# Editing a minibinder against a fibronectin type III domain-containing protein

The starting design is a 65-residue minibinder, and its target is a fibronectin type III domain-containing protein, possibly just one domain of it.

Target sequence: MQFRIEDSSTKNGAATLIATTSAKSYTITGLKPRTNYWFHVYSWNGIREGAGSWLAVNTHGIRIRVPTTLTVGTTYTVTYLEYPLGSVPIGTEPSGFFGGGNRQTLSVEVVSVANGISTLEILSSFDKFSDNKLMQRLDDGSFGVFDGVKAIYFKN

Starting design: MPTIILNMPLLNQIKNLEDGEEEVVELSSGREVVIKKDGDLYLVDGDIYAEDAEEAYEILNELEQ

Co-folded model of the target and the binder:
């Protein structure tokens, strides 16, 4: 037995096929942060649609993990920088703050804390950074993480 | 980018609950969430009522995030 997954901007609306799978579960990637989606999921026998459901999904904002204990619900500002190609090391993490690049500040909220790690969620639909990156402590006591030529920095 | 995991067996298990039956779901965090069929409604996590199985599943998705 297979399943088909379609997406739509509206419940019961025109839908675009995402996948046909015989797996029990399916991971949908590449969704926009803080965005509402409708998914139509249904059984598929190769010829016709069987029983199905329409599921609403409201995606969270991009999340960044920081190895320090913060308080859930607290709002902070973090710095996003996008560097020119070749101006930062690929495959390494920052040891210090790298100035330059295209700078943007982002509001974040602490959404969870566990085992000395706090999760910060960007409070906008900002989508230029990978989800769930883990920051490293920098030489000056602040935190940073690279995502290719992009960085987010946090100073508590 | 955010990701969503669609668990079709779980959705079907919720749809098939009869009045008074429970399904215990372990989230990826290790947290256990109970869904109980309570008459025509679904009680999620002992606290949140959903009108149908799809809404109950959607609440689980939010807790999983």
């Amino acid at each position: 037995m297979q399943f088909r997954i379609e997406d739509s901007s509206t419940k019961n609306g025109a839908a675009t096929l995402i996948a046909t799978t015989s797996a029990k579960s399916y991971t949908i990637t590449g969704l926009k942060p803080r965005t509402n989606y409708w998914f139509h999921v249904y059984s598929w026998n190769g010829i016709r649609e069987g029983a199905g459901s329409w599921l609403a999904v409201n995606t969270h904002g991009i999340r960044i993990r920081v190895p320090t204990t913060l308080t859930v619900g607290t709002t902070y500002t973090v710095t996003y920088l996008e560097y020119p190609l070749g101006s930062v090391p690929i495959g390494t993490e920052p040891s210090g703050f790298f100035g330059g690049g295209n700078r943007q500040t982002l509001s974040v909220e602490v959404v969870s804390v566990a085992n000395g790690i706090s999760t910060l969620e960007i409070l906008s639909s900002f989508d230029k950074f990978s989800d769930n990156k883990l920051m490293q402590r920098l030489d000056d006591g602040s935190f940073g993480v690279f995502d290719g030529v992009k960085a987010i920095y946090f100073k508590n | 980018m955010p990701t969503i995991i669609l668990n079709m067996p779980l959705l079907n298990q919720i749809k098939n609950l009869e009045d008074g039956e429970e399904e215990v779901v372990e989230l990826s965090s290790g947290r256990e969430v109970v869904i109980k069929k309570d008459g025509d409604l679904y009680l999620v996590d002992g606290d949140i009522y959903a009108e149908d199985a799809e809404e109950a599943y959607e609440i689980l998705n939010e807790l999983e995030q």

The binder's first strand runs alongside a target strand, with backbone hydrogen bonds from binder Ile4 and Leu6 to target Ile28 and Tyr26. Its first helix reaches target Phe3, Lys24, Val41, Ser53 and Leu55, and its second lies over target Ser53, Leu55 and Ala56. Both ends of the binder sit near target His60.

All structures and binding effects here are computed, and none is measured. Each step edits the template, meaning the best design so far. Edited positions always belong to the binder.

## Step 1: Ile5Thr

Ile5, in the first strand, rests against target Thr27. With Ile5Thr, predicted binding comes out much weaker than for the template. No reliable pose emerges. Threonine keeps the branched shape and adds a hydroxyl, and the contacts do not explain why this template takes that so badly.

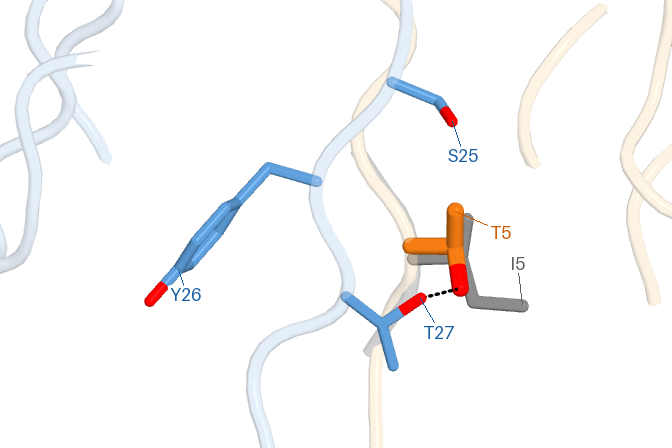
Ile5Thr near target Ser25, Tyr26 and Thr27, with the old side chain gray, the new one orange and the target's residues blue. In every panel, a dashed line is a polar contact in that particular model; only those that persist from model to model count as bonds in the text.

## Step 2: Leu6Lys/Leu11Glu

Leu6 packs against target Ile5 and Ile28 and pairs backbones with Tyr26, while Leu11, in the first helix, touches target Leu55. The interface with Leu6Lys/Leu11Glu is likely far worse than the template's. The variant cannot be placed with confidence. Both edits put charge against hydrophobic surface, so either could be responsible.

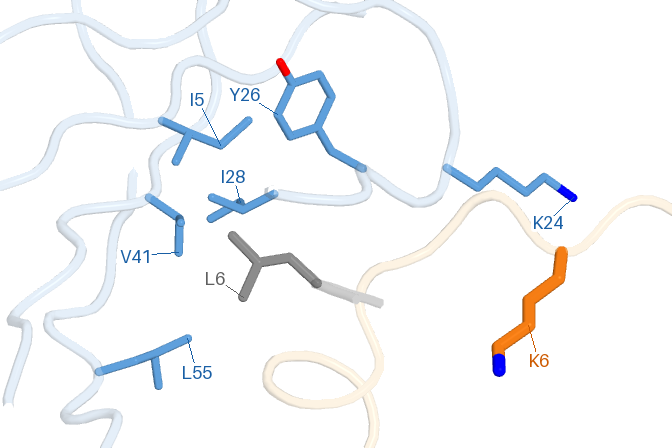
Leu6Lys, laid onto the earlier design's pose, with target Ile5, Tyr26, Ile28, Val41 and Leu55.

## Step 3: Ile4Arg/Glu54Asn

Besides its backbone bond, Ile4 contacts target Leu31 and Val57. Glu54, in the second helix, hydrogen-bonds to target Ser53 and leans on Leu55. What Ile4Arg/Glu54Asn does, in the prediction, is reduce binding sharply. The docking becomes uncertain. A charge arrives at a nonpolar site as an acid leaves a polar one, and this step cannot separate the two.

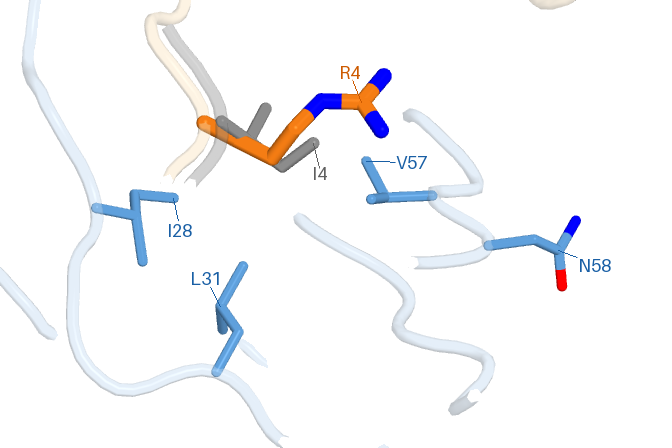
Ile4Arg with target Ile28, Leu31, Val57 and Asn58.

## Step 4: Glu54Leu

Glu54 both bonds to target Ser53 and packs against Ser53 and Leu55. With Glu54Leu tried, binding drops steeply, per the model, and no dependable pose remains. Leucine offers packing but its side chain cannot hydrogen-bond, which suggests that the polar contact matters.

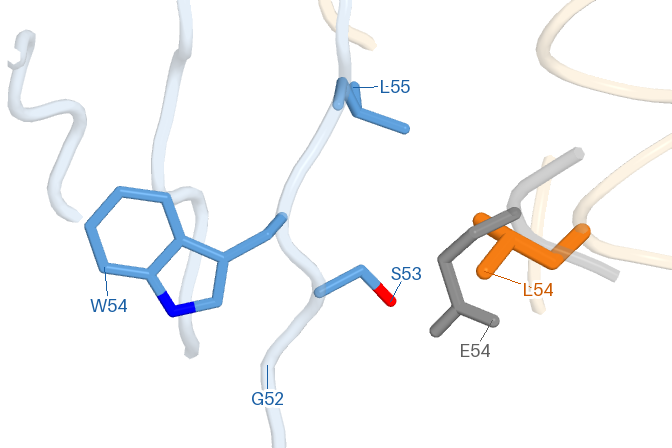
Glu54Leu with target Gly52, Ser53, Trp54 and Leu55.

## Step 5: Lys15Arg

Lys15, in the first helix, also hydrogen-bonds to target Ser53. After Lys15Arg, the binder is expected to show a large loss in affinity relative to the template. Its position on the target is unresolved. Arginine keeps the charge, so its broader tip may simply not fit.

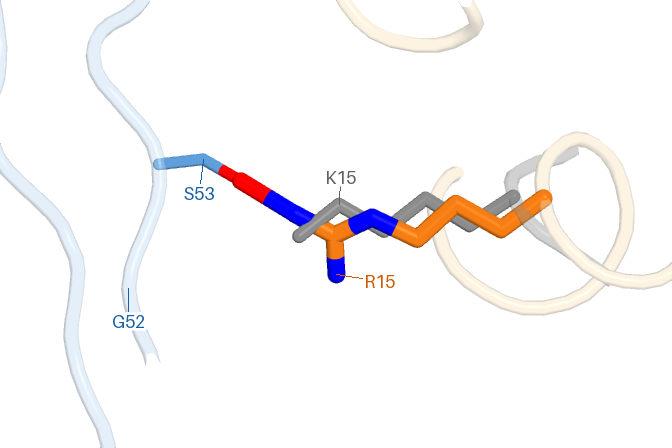
Lys15Arg with target Gly52 and Ser53.

## Step 6: Pro2Gly

Pro2, in the opening loop, nestles against target Lys32, Pro33, Thr59 and His60. Owing to Pro2Gly, the modelled complex weakens. Glycine makes backbone hydrogen bonds to target Gly30 and Leu31 but gives up the ring's packing. Binder Met1 also loses target Asp127, and binder Gln65 loses its bonds to the backbone of target Asn58 and His60. The rigid ring probably helps seat both ends of the binder.

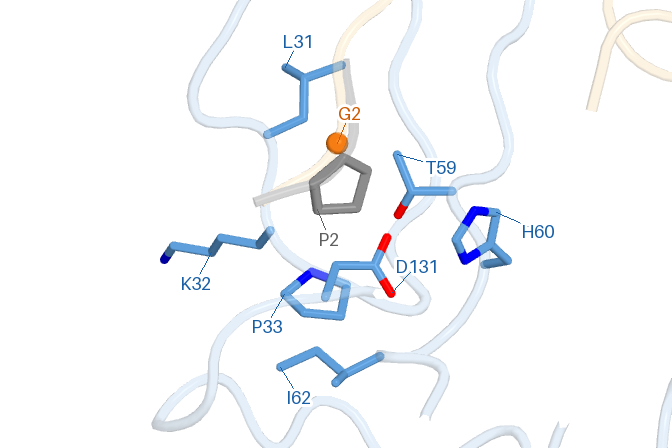
Pro2Gly with target Leu31, Lys32, Pro33, Thr59, His60 and Ile62.

## Step 7: Ile4Arg

Ile4, which packs against target Leu31 and Val57, now changes alone. With Ile4Arg, computed binding comes out weaker than for the template. Arg4 keeps target Val57 and the backbone bond to Ile28 but loses Leu31. Binder Leu6 trades target Ile28 for Val41, and binder Met1 and Pro2 lose target Gly30 and His60, respectively. Charge seems ill suited to this hydrophobic patch. The loss is milder than in step 3, so Glu54Asn probably added harm there.

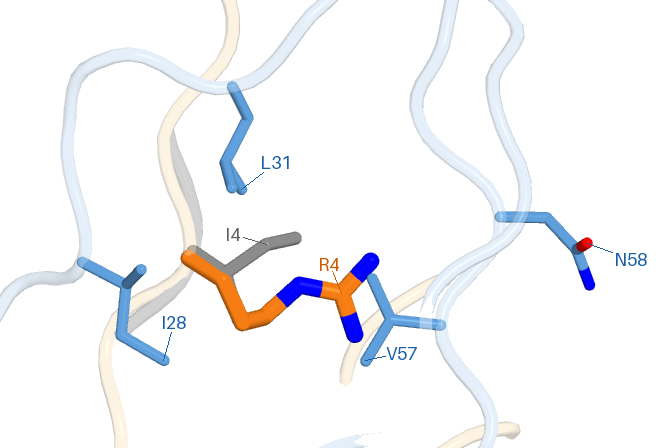
Ile4Arg with target Ile28, Leu31, Val57 and Asn58.

## Step 8: Leu11Val

Leu11 reaches from the first helix to target Leu55. The interface with Leu11Val is likely much poorer than the template's, and no convincing arrangement appears. Valine is shorter and less favorable in helices, so it may disturb either the contact or the helix itself.

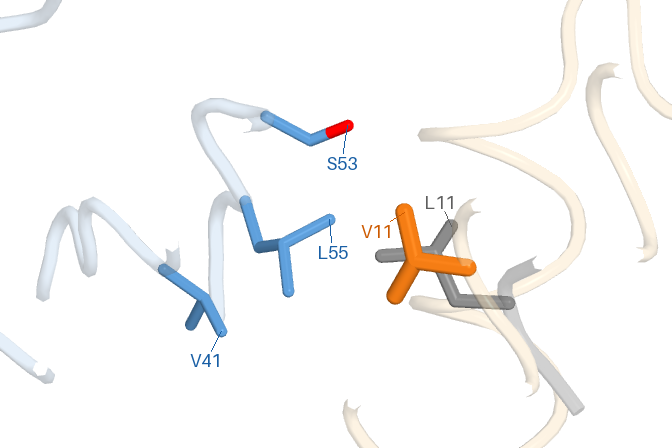
Leu11Val with target Val41, Ser53 and Leu55.

## Step 9: Pro2Ala

Pro2 sets its ring among target Lys32, Pro33, Thr59 and His60. What Pro2Ala does is cut predicted binding heavily, leaving the pose in doubt. Loss of the ring fits both edits at this position, though the contacts do not show why alanine fares worse than glycine.

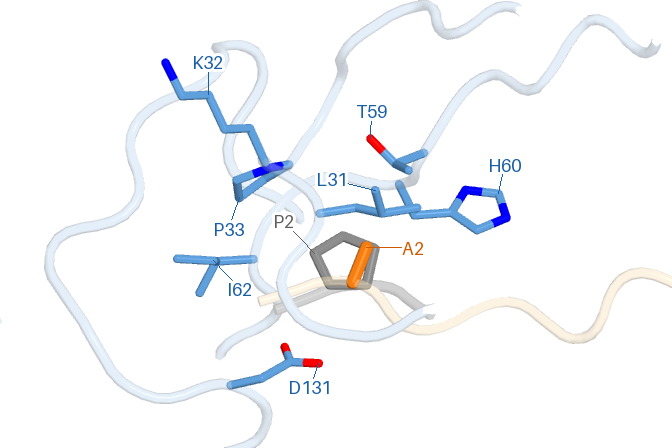
Pro2Ala with target Leu31, Lys32, Pro33, Thr59, His60 and Ile62.

## Step 10: Lys15Leu

Lys15 meets the target through its hydrogen bond to Ser53. With Lys15Leu tried, binding falls a long way, per the model. No trustworthy complex results. Leucine's side chain cannot make that bond, and since arginine also fares badly, the site appears to favor lysine's slim, flexible amine.

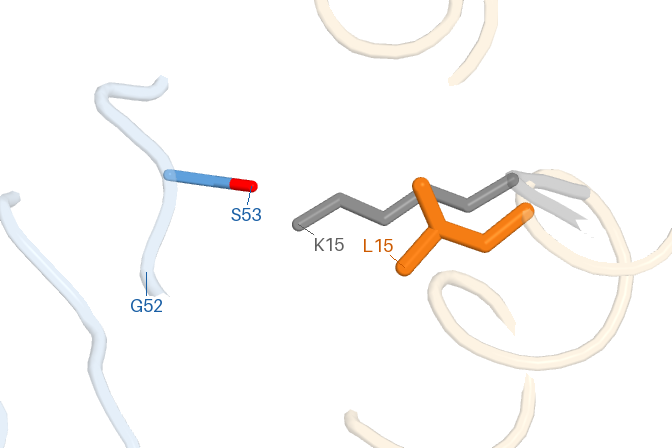
Lys15Leu, laid onto the earlier design's pose, with target Gly52 and Ser53.

## Step 11: Ile5Ala/Glu54Phe

Ile5 covers target Thr27, and Glu54 engages target Ser53 and Leu55. After Ile5Ala/Glu54Phe, the binder is predicted to show far less affinity than the template. It finds no clear seat. Phenylalanine removes the acid, as leucine did, but alanine also trims the strand contact, so the cause is open.

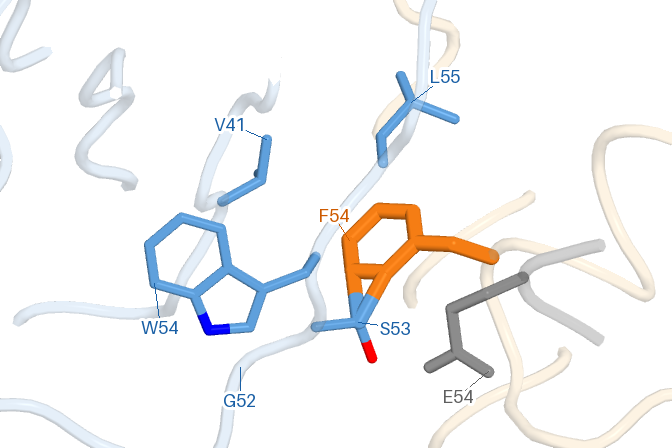
Glu54Phe with target Val41, Gly52, Ser53, Trp54 and Leu55.

## Step 12: Ile4Trp/Glu54Asp

Ile4 lies against target Leu31 and Val57, and Glu54 bonds to target Ser53 beside Leu55. Owing to Ile4Trp/Glu54Asp, the computed complex strengthens, and this variant becomes the template.

Trp4 keeps the backbone bond and packs against target Ile28, Phe39, Leu55 and Val57, while Asp54 preserves the glutamate's contacts. Binder Leu6 shifts from target Ile28 to Val41, and binder Leu11 loses its packing with target Leu55. The large ring plausibly fills the hydrophobic patch better, but neither edit is tested alone, so the gain belongs to the pair.

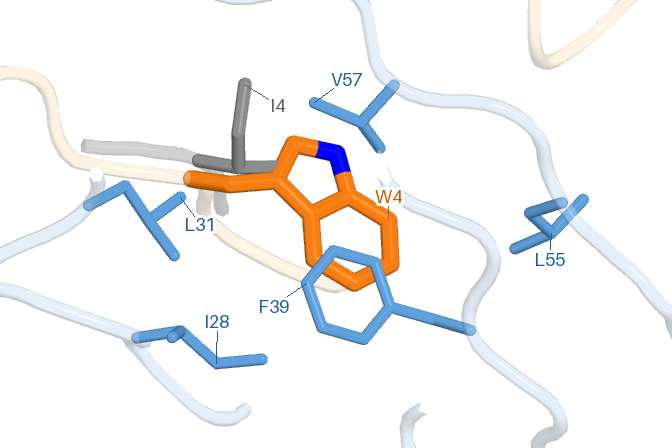
Ile4Trp with target Ile28, Leu31, Phe39, Leu55 and Val57.

## Step 13: Glu62Phe

Glu62, in the second helix, only grazes target Asn58. With Glu62Phe, predicted binding comes out about equal to the template's, and the edit is not kept. Phe62 makes no lasting contact with the target, so this position is probably too peripheral for a ring to help.

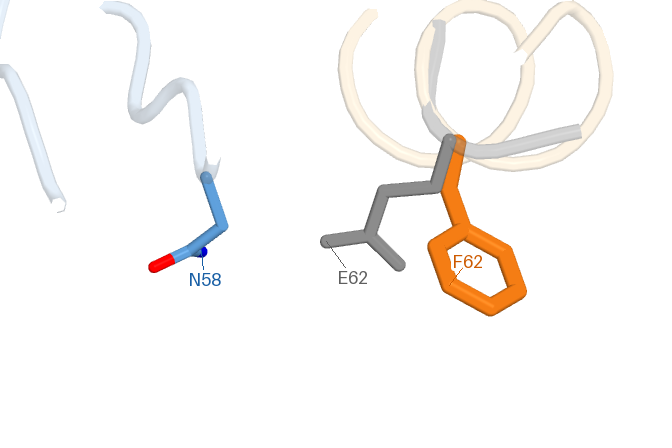
Glu62Phe with target Asn58.

## Step 14: Leu6Phe

Leu6 now packs against target Ile5 and Val41, its backbone still paired with Tyr26. The interface with Leu6Phe is likely better than the template's, and the edit is carried forward. Phe6 retains those contacts and adds target Phe3 and Leu55. The larger ring appears to fill hydrophobic space beyond leucine's reach without disturbing the strand pairing.

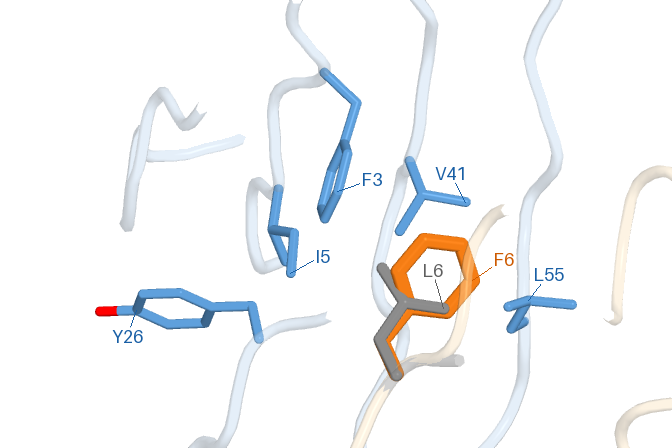
Leu6Phe with target Phe3, Ile5, Tyr26, Val41 and Leu55.

## Step 15: Ile5Thr

Binder Ile5 still rests on target Thr27, now flanked by binder Trp4 and Phe6. What Ile5Thr does here is boost predicted binding, and it joins the template. Thr5 keeps the packing and adds a hydrogen bond to target Thr27.

The same edit caused a large predicted loss in step 1. Perhaps the intervening edits anchor the strand well enough for the hydroxyl to pay off. An edit's value evidently can depend on the design that receives it.

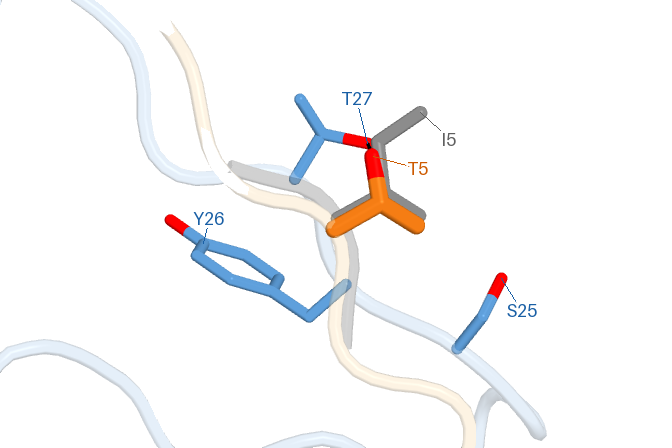
Ile5Thr with target Ser25, Tyr26 and Thr27.

## Step 16: Asp54Tyr/Glu58Leu

Asp54 bonds to target Ser53 and touches Leu55. One helical turn along, Glu58 packs against target Leu55 and Ala56 and hydrogen-bonds to the Ala56 backbone. With Asp54Tyr/Glu58Leu tried, binding drops sharply, per the model. The pose is no longer well defined. The helix probably loses its polar anchoring, although the two edits cannot be weighed separately.

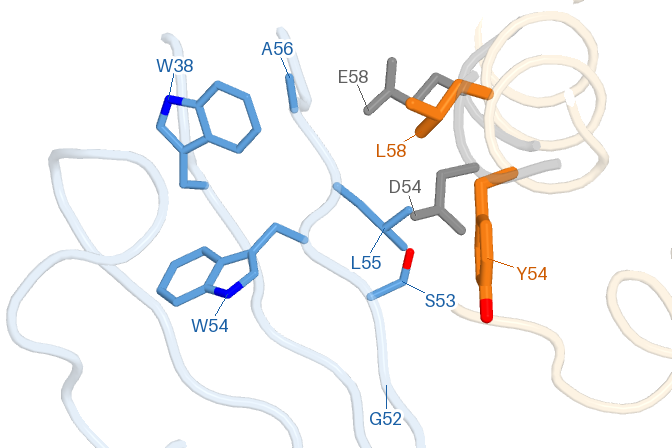
Asp54Tyr/Glu58Leu with target Trp38, Gly52, Ser53, Trp54, Leu55 and Ala56.

## Step 17: Leu11Asn/Asp54Asn

Leu11 now just brushes target Val41 and Ser53, while Asp54 holds its bond to Ser53. After Leu11Asn/Asp54Asn, the binder is expected to show a large loss in affinity against the template. Its placement is unreliable. Asparagine removes hydrophobic bulk at one position and charge at the other, and either may matter.

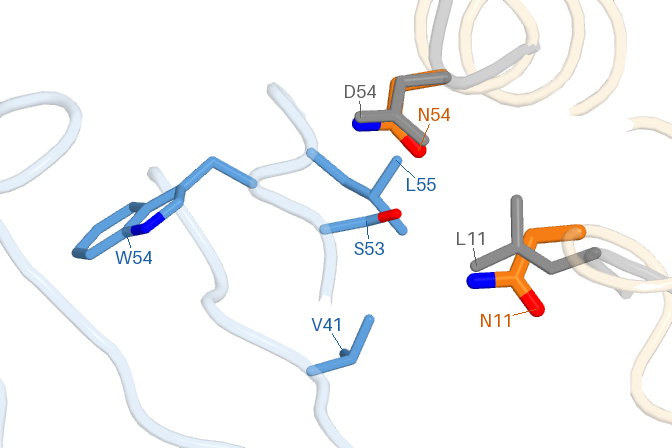
Leu11Asn/Asp54Asn, laid onto the earlier design's pose, with target Val41, Ser53, Trp54 and Leu55.

## Step 18: Leu11Thr

Leu11, with only faint contact to target Val41 and Ser53, changes alone. Owing to Leu11Thr, the modelled complex weakens greatly and has no settled pose. Such light contacts do not explain the loss. Leucine may instead support the binder's own helix and fold, which would fit every replacement tried here.

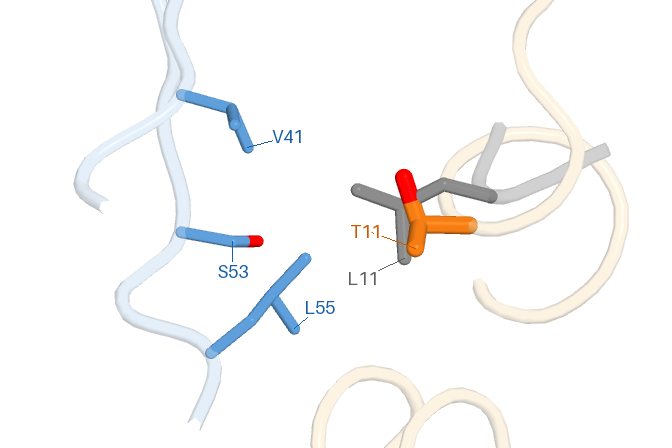
Leu11Thr with target Val41, Ser53 and Leu55.

## The final design

The best design overall comes from step 15 and carries Ile4Trp/Ile5Thr/Leu6Phe/Glu54Asp. Its interface is modelled with confidence, and its predicted binding is far better than the starting design's.

Final design: MPTWTFNMPLLNQIKNLEDGEEEVVELSSGREVVIKKDGDLYLVDGDIYAEDADEAYEILNELEQ

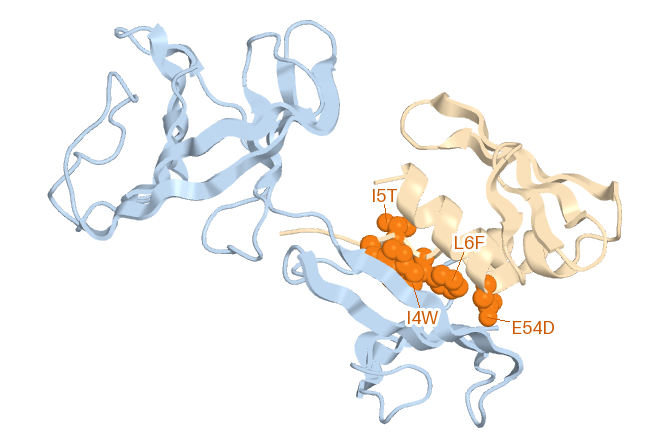
The whole final complex, with the target pale blue, the binder pale orange and the side chains that differ from the start as orange spheres.

## What this target wants from a binder

The predictions favor a binder strand paired with target Tyr26 and Ile28, carrying aromatic side chains at positions 4 and 6. Binder Trp4 covers target Ile28, Phe39, Leu55 and Val57, and binder Phe6 covers target Phe3, Ile5, Val41 and Leu55. Between them, threonine can bond to target Thr27, though it helps only in the design that already has Trp4, Phe6 and Asp54.

Around this core, they favor proline at binder position 2, leucine at 11, and lysine at 15 with an acid at 54, the last two both bonding to target Ser53. Binder Glu58 and Gln65 keep their bonds to the target backbone, though neither is tested alone, and a ring at position 62 adds nothing apparent.

The predictions argue against charge on the hydrophobic face of the binder strand, against replacing binder Pro2, Leu11 or Lys15, even with similar residues, and against uncharged side chains at position 54.